Q: Which surface of the target, an SRPBCC family protein from Bradymonadales, does this 71-residue minibinder cover?

Target: MAKISVTDKVTYPRELVYRTFRDDLDDLDAYLPDIESITTKDREDIDDNTTKVVRVWKAKDEEIPKLARKFIKPEMLQWTDTAVWHKDEWTCDWDMEVGFLSDAITAKGTNRYIDKGDEVEIIIDGTLEVDARQIPGVPGMLAGRVGKAVEDFVVKMITPNLKDVNRGMEKYLAENE

Starting binder: SIEELEKKAKEFAEQEDKMTPEDHEKQVEDLFKDIEDEEYTPTEVIETLLDNGNEELLLLFLFRLIEQASN

Here is the predicted structure of the unmutated complex.
């Protein structure tokens, strides 16, 4: 199990940023250099404070080495983000299923949105777990080592991208607010 | 041999940062073709890449295994 930990800042007020991530995230895809699309598949307003949103994210294929693209199916460039937004707490609990290792990779965590006046601090804390026994051809005796190597690699690759979402939010708000 | 596979994987890792995308693709294809021609087992390849710390090559090899199982 690998840890995801990012602290970043967006130069806009907390309520605006929080509501924009919750309600309008699909519109950010044009501002995210590594993302092909973000599409809301389901939304449930559980109560006045709690909203569940299910979104599918599709990565641009330029992020994968050209050779790997020959072996990657379209569903492998996608992940499903199930997010529960808690307005009174200014948090979001999320769970991601990754398409190319959908049975093998579990990522989940919590984002916290901290009011800093004219800007918001965003704290992302999560975990990534890889069950390499679910990967075809991986011998059971090596699954622990494979799982750890994949976890470490994925964390290293995604951490800069988590900040890119916040830069995209800043660009989006500059043009639309 | 396993020693030969290990040597090729290390040489790839040393040059990886200097490659254009086309050079990188070609060398990965050549390495994976050598793996097939020499009939290394998935266990042999995975263990070698783990021992060498070749994380990107390991991921690419896993993609190949997944793709093969899907067809």
């Amino acid at each position: 199990m690998a840890k995801i930990s990012v602290t970043d800042k967006v130069t806009y007020p907390r309520e605006l940023v929080y509501r924009t991530f919750r309600d309008d995230l699909d519109d950010l895809d044009a501002y995210l250099p590594d993302i092909e699309s973000i599409t809301t598949k389901d939304r449930e307003d559980i109560d006045d404070n709690t909203t569940k949103v299910v979104r599918v994210w599709k990565a641009k294929d330029e992020e994968i080495p050209k050779l790997a693209r020959k072996f990657i199916k379209p569903e492998m460039l996608q992940w499903t983000d199930t997010a529960v937004w808690h307005k009174d707490e200014w948090t979001c609990d999320w769970d991601m299923e990754v398409g190319f290792l959908s049975d093998a990779i579990t990522a989940k965590g919590t984002n916290r949105y901290i009011d800093k006046g004219d800007e918001v601090e965003i704290i992302i804390d999560g975990t990534l777990e890889v069950d390499a026994r679910q990967i075809p051809g991986v011998p059971g005796m090596l699954a622990g080592r494979v799982g750890k190597a994949v976890e470490d690699f994925v964390v290293k690759m995604i951490t800069p991208n988590l900040k890119d979402v916040n830069r995209g939010m800043e660009k989006y708000l500059a043009e639309n607010e | 041999s396993i020693e030969e596979l290990e040597k090729k994987a290390k040489e790839f890792a040393e040059q990886e940062d200097k490659m254009t995308p086309e050079d990188h693709e070609k060398q990965v294809e050549d390495l994976f073709k050598d793996i097939e021609d020499e009939e290394y087992t998935p266990t042999e390849v995975i263990e070698t890449l783990l021992d060498n710390g070749n994380e990107e090559l390991l991921l690419l090899f896993l993609f190949r295994l997944i793709e093969q199982a899907s067809n």

A: A largely nonpolar patch of helices and loops, including target L67, F71, L101, V146 and F153, with charged residues such as R145 alongside. Binder helices 2, 3 and 4 lie against it. The structures are models, so every effect on binding is a prediction rather than a measurement.

Q: Call the best design so far the parent. What do I46->M, L59->F and F63->L do to it?

A: This mutant ranks better and becomes the parent. In helix 3, M46 trades target L142 for P139. In helix 4, F59 adds target V150 to F153, while L63 keeps target I72 but loses F100. The nonpolar bulk may be better distributed, though no single substitution can take credit.

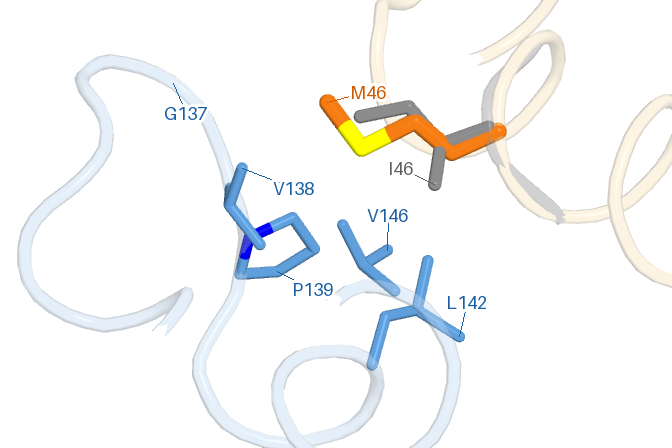
I46->M near target V138, P139 and L142, with the old side chain gray, the new one orange and target residues blue. In every panel, a dashed line is a polar contact in that particular model; the discussion ignores those that don't recur across predictions.

Q: And E55->D, F59->Y and R64->A, all in helix 4?

A: They are predicted to be harmful. The shorter D55 escapes the like charge of target D152 but loses a salt bridge to target K156, a plausible cost. Y59 exchanges target V150 for V154, and A64 still meets target F71.

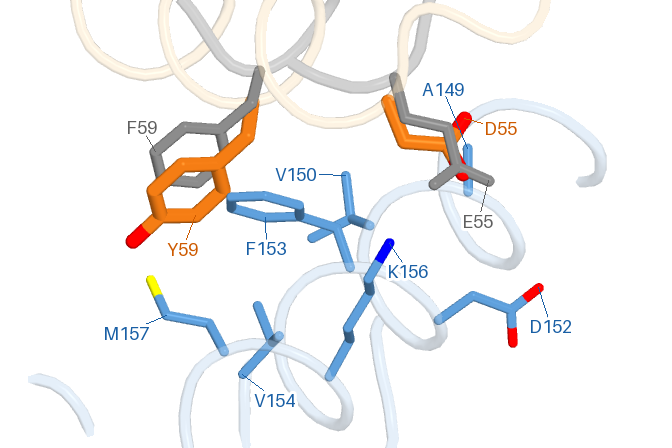
E55->D and F59->Y near target V150, D152, F153 and K156.

Q: What about L50->V in helix 3, with N71->D at the binder's end?

A: The pair ranks worse, even though D71 gains a salt bridge to target K73. V50 still touches target R145 and V146, but may fill that space less well than leucine.

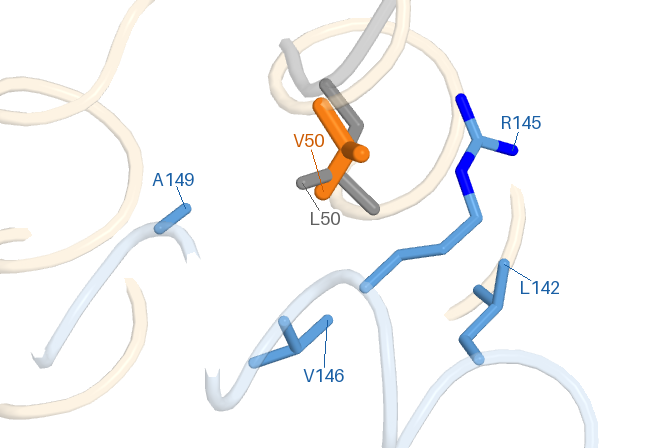
L50->V beside target L142, R145, V146 and A149.

Q: How do F32->G in helix 2 and R64->L fare?

A: They rank far worse. Glycine removes the ring that rests on target L67 and may also loosen the helix. L64 keeps arginine's contact with target F71.

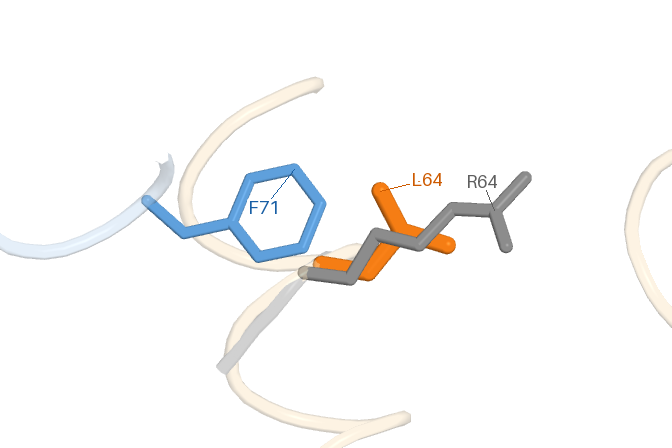
R64->L beside target F71.

Q: What happens with E47->H, L50->W and N71->Y?

A: The prediction is very harmful, and the binder has no reliable placement. In the parent, E47 lies against target L142, L50 meets target R145 and V146, and N71 grazes target K73. Tryptophan may be too bulky, but that is an inference.

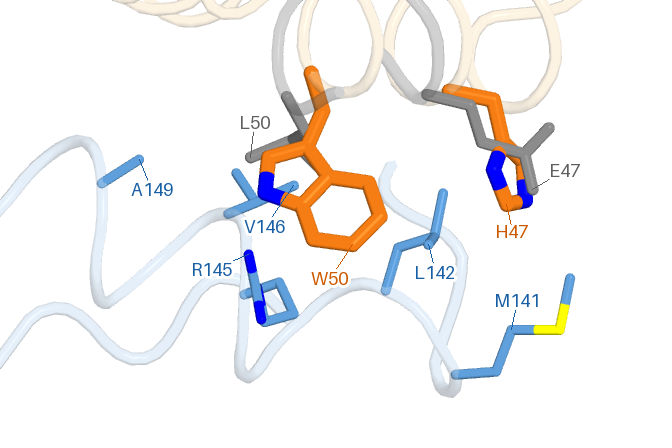
L50->W and E47->H near target L142, R145 and V146.

Q: And E25->L in helix 2, with the reversal L63->F?

A: This mutant ranks worse. L25 moves from target K66 to P65 and A68, and F63 regains target F100. Elsewhere, binder V28, L62 and S70 lose their contacts with target L67, I135 and K73, suggesting a less favorable seating.

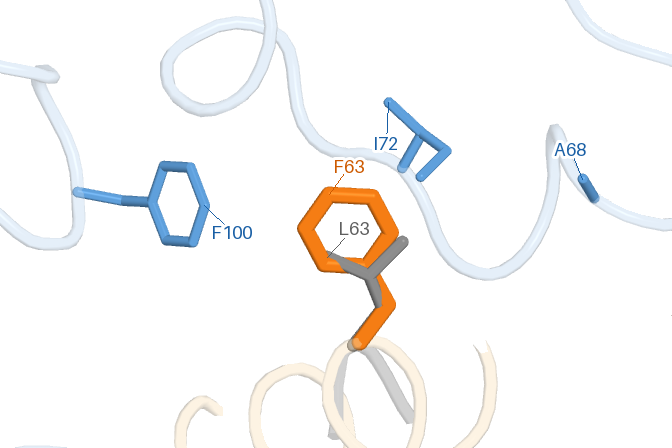
L63->F near target A68, I72 and F100.

Q: What do L58->Y and L62->W do in helix 4?

A: They rank far worse, leaving the binder's position uncertain. The parent's L58 only brushes target V146 and A149, while L62 sits against target I135 and V146. There may be too little room for both rings.

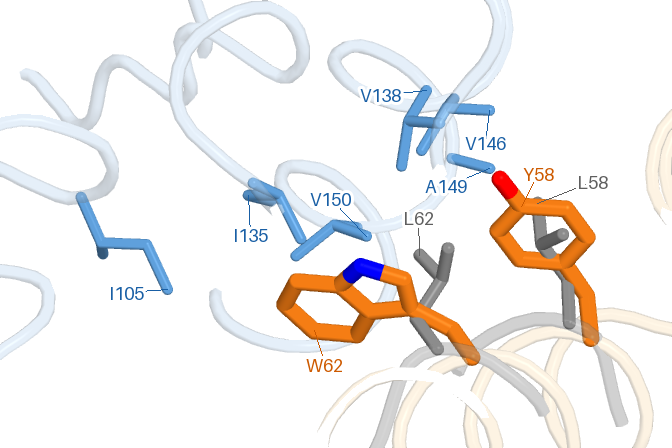
L62->W and L58->Y near target I135, V146 and A149.

Q: How about F59->V with R64->L?

A: Together they are predicted to be harmless, ranking about level, and the parent stays. V59 keeps target F153 but loses V150, and L64 still meets target F71. Since R64->L is tolerated here, F32->G is the likelier cause of that earlier mutant's large drop.

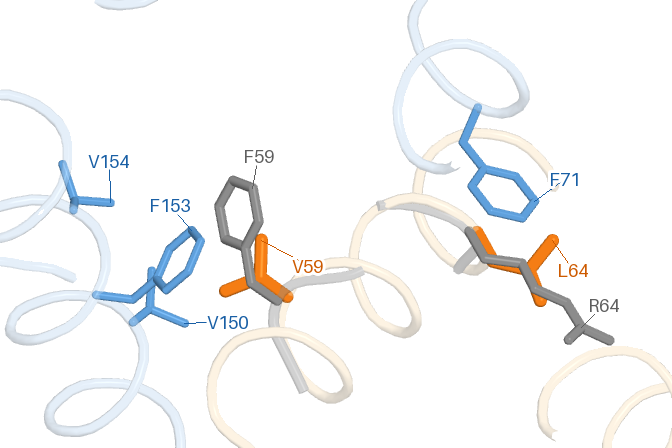
F59->V and R64->L with target F71, V150 and F153.

Q: What comes of E25->V and I66->Q?

A: They are predicted to be helpful, and both carry forward. V25 leaves target K66 for L67, A68 and F71, nonpolar partners that suit valine. In helix 4, Q66 keeps target L101 and trades F100 and I135 for P136. Binder P21 and E22 also reach target P65, although other contacts lapse, including binder S70's hydrogen bond. Either substitution could supply the gain.

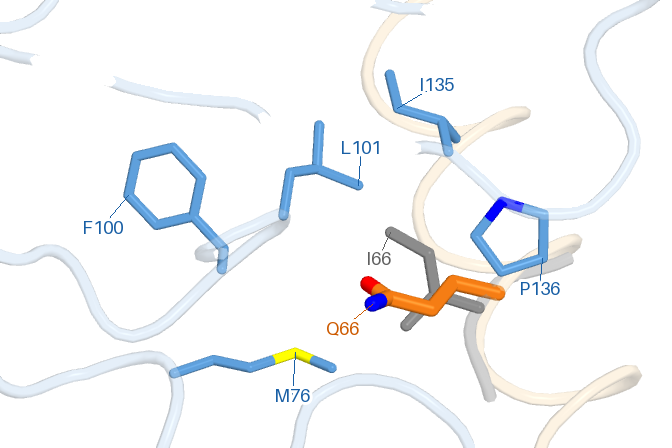
I66->Q near target F100, L101, I135 and P136.

Q: And F59->Y with L65->G?

A: That ranks worse. Y59 keeps phenylalanine's partners and adds target V150, but G65 loses contact with target G137. Glycine may weaken helix 4, or the new hydroxyl may suit its nonpolar surroundings poorly.

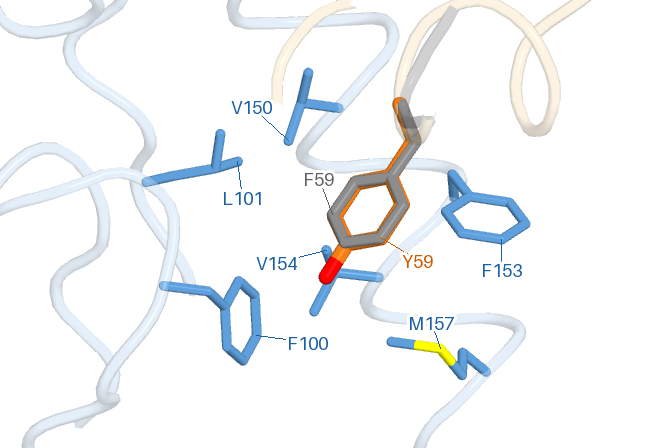
F59->Y among target F100, L101, V150, F153 and V154.

Q: What about P21->I in helix 2, with E55->D and L63->N?

A: The combination is predicted to be harmful. I21 adds target A68 and I72, but D55 again lacks the bridge to target K156. N63 puts a polar amide against target L101, probably a poorer match than leucine.

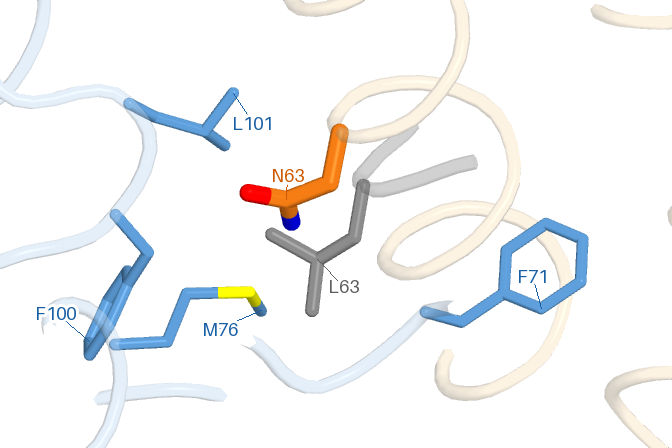
L63->N near target F71, F100 and L101.

Q: How do D51->N in helix 3 and Q66->M compare with the parent?

A: They rank worse. The salt bridge to target R145 becomes a hydrogen bond from neutral N51. M66 gains target F100 and I135, but binder F59 loses target F100 and L101, and binder L62 loses target I135. Methionine may be displacing its neighbors.

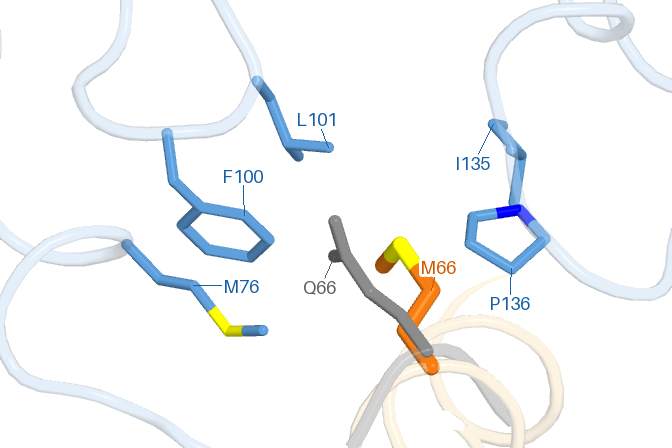
Q66->M near target F100, L101, I135 and P136.

Q: And E29->Q in helix 2, with L63->A?

A: Harmful, by prediction. Q29 pulls back from target L67, and A63 only skims target F71 and L101. Alanine probably leaves space that leucine fills.

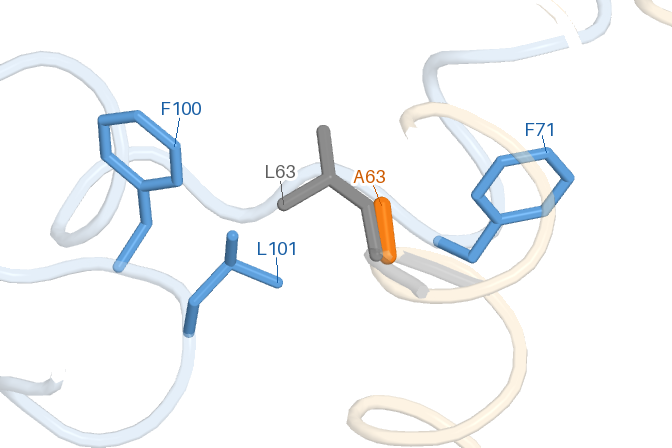
L63->A beside target F71, F100 and L101.

Q: What do P21->M and A69->L do?

A: This mutant ranks better and becomes the parent. M21 adds target I64 to P65. Near the end of helix 4, L69 rests on target P136, which alanine hardly reaches, and binder Q66 gains a hydrogen bond to that proline's backbone. The longer side chains plausibly cover these loops better.

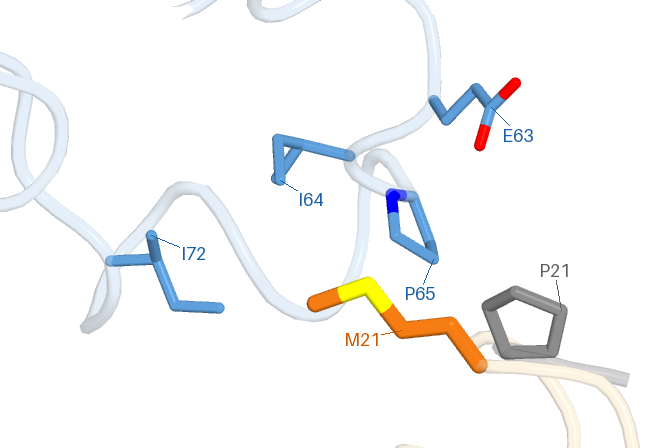
P21->M near target E63, I64, P65 and I72.

Q: How about L50->E with L63->M?

A: They rank far worse, with no dependable bound arrangement. A charge replaces the leucine against target R145 and V146, and methionine replaces the one against target F71 and L101. Burying glutamate may be costly even near arginine, but the effects cannot be separated.

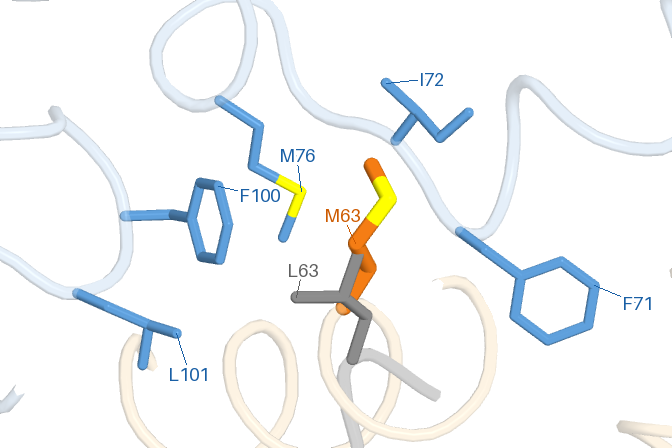
L63->M near target F71, I72, F100 and L101.

Q: And E55->D with R64->Y?

A: The pair is predicted to be harmful. Y64 keeps target F71, while D55 touches target A149 and loses the bridge to K156. New salt bridges from binder E29 and E67 to target K70 and K73 apparently do not compensate.

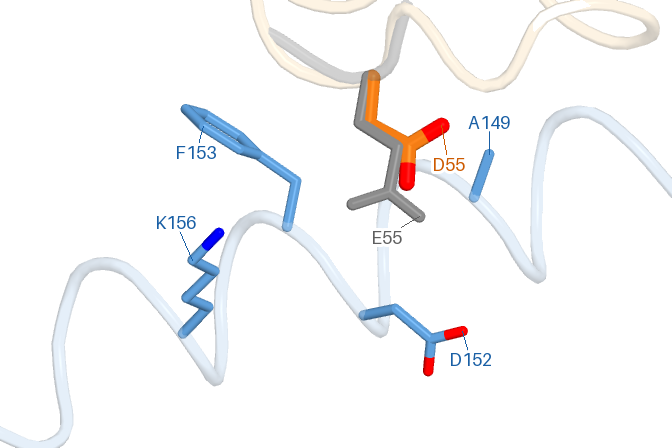
E55->D near target A149, D152, F153 and K156.

Q: Which design ranks best overall?

A: The one carrying P21->M, E25->V, I46->M, L59->F, F63->L, I66->Q and A69->L. It ranks far better than the start, and its interface is confidently predicted.

Final binder: SIEELEKKAKEFAEQEDKMTMEDHVKQVEDLFKDIEDEEYTPTEVMETLLDNGNEELLFLFLLRLQEQLSN

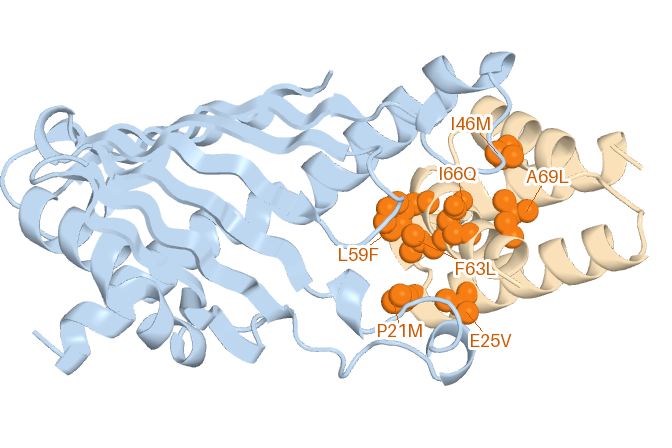
The final complex, with the target pale blue, the binder pale orange and side chains that differ from the start as orange spheres.

Q: What does this target want from a binder?

A: The predictions favor nonpolar side chains of fitting size: binder M21 and V25 along target I64 to F71, M46 and L69 on the target loop from P136 to P139, L50 and L62 against target V146, and L63 against target F71 and L101. Binder F59 covers target F153, though valine is tolerated in one pairing. Favored polar links join binder D51 to target R145, E55 to target K156, and Q66 to the target P136 backbone.

They disfavor large rings at binder positions 50, 58 and 62, charge at 50, glycine at 32 or 65, aspartate at 55, tyrosine at 59 and the tested replacements for L63. Because the substitutions come in groups, each single-position preference remains an inference.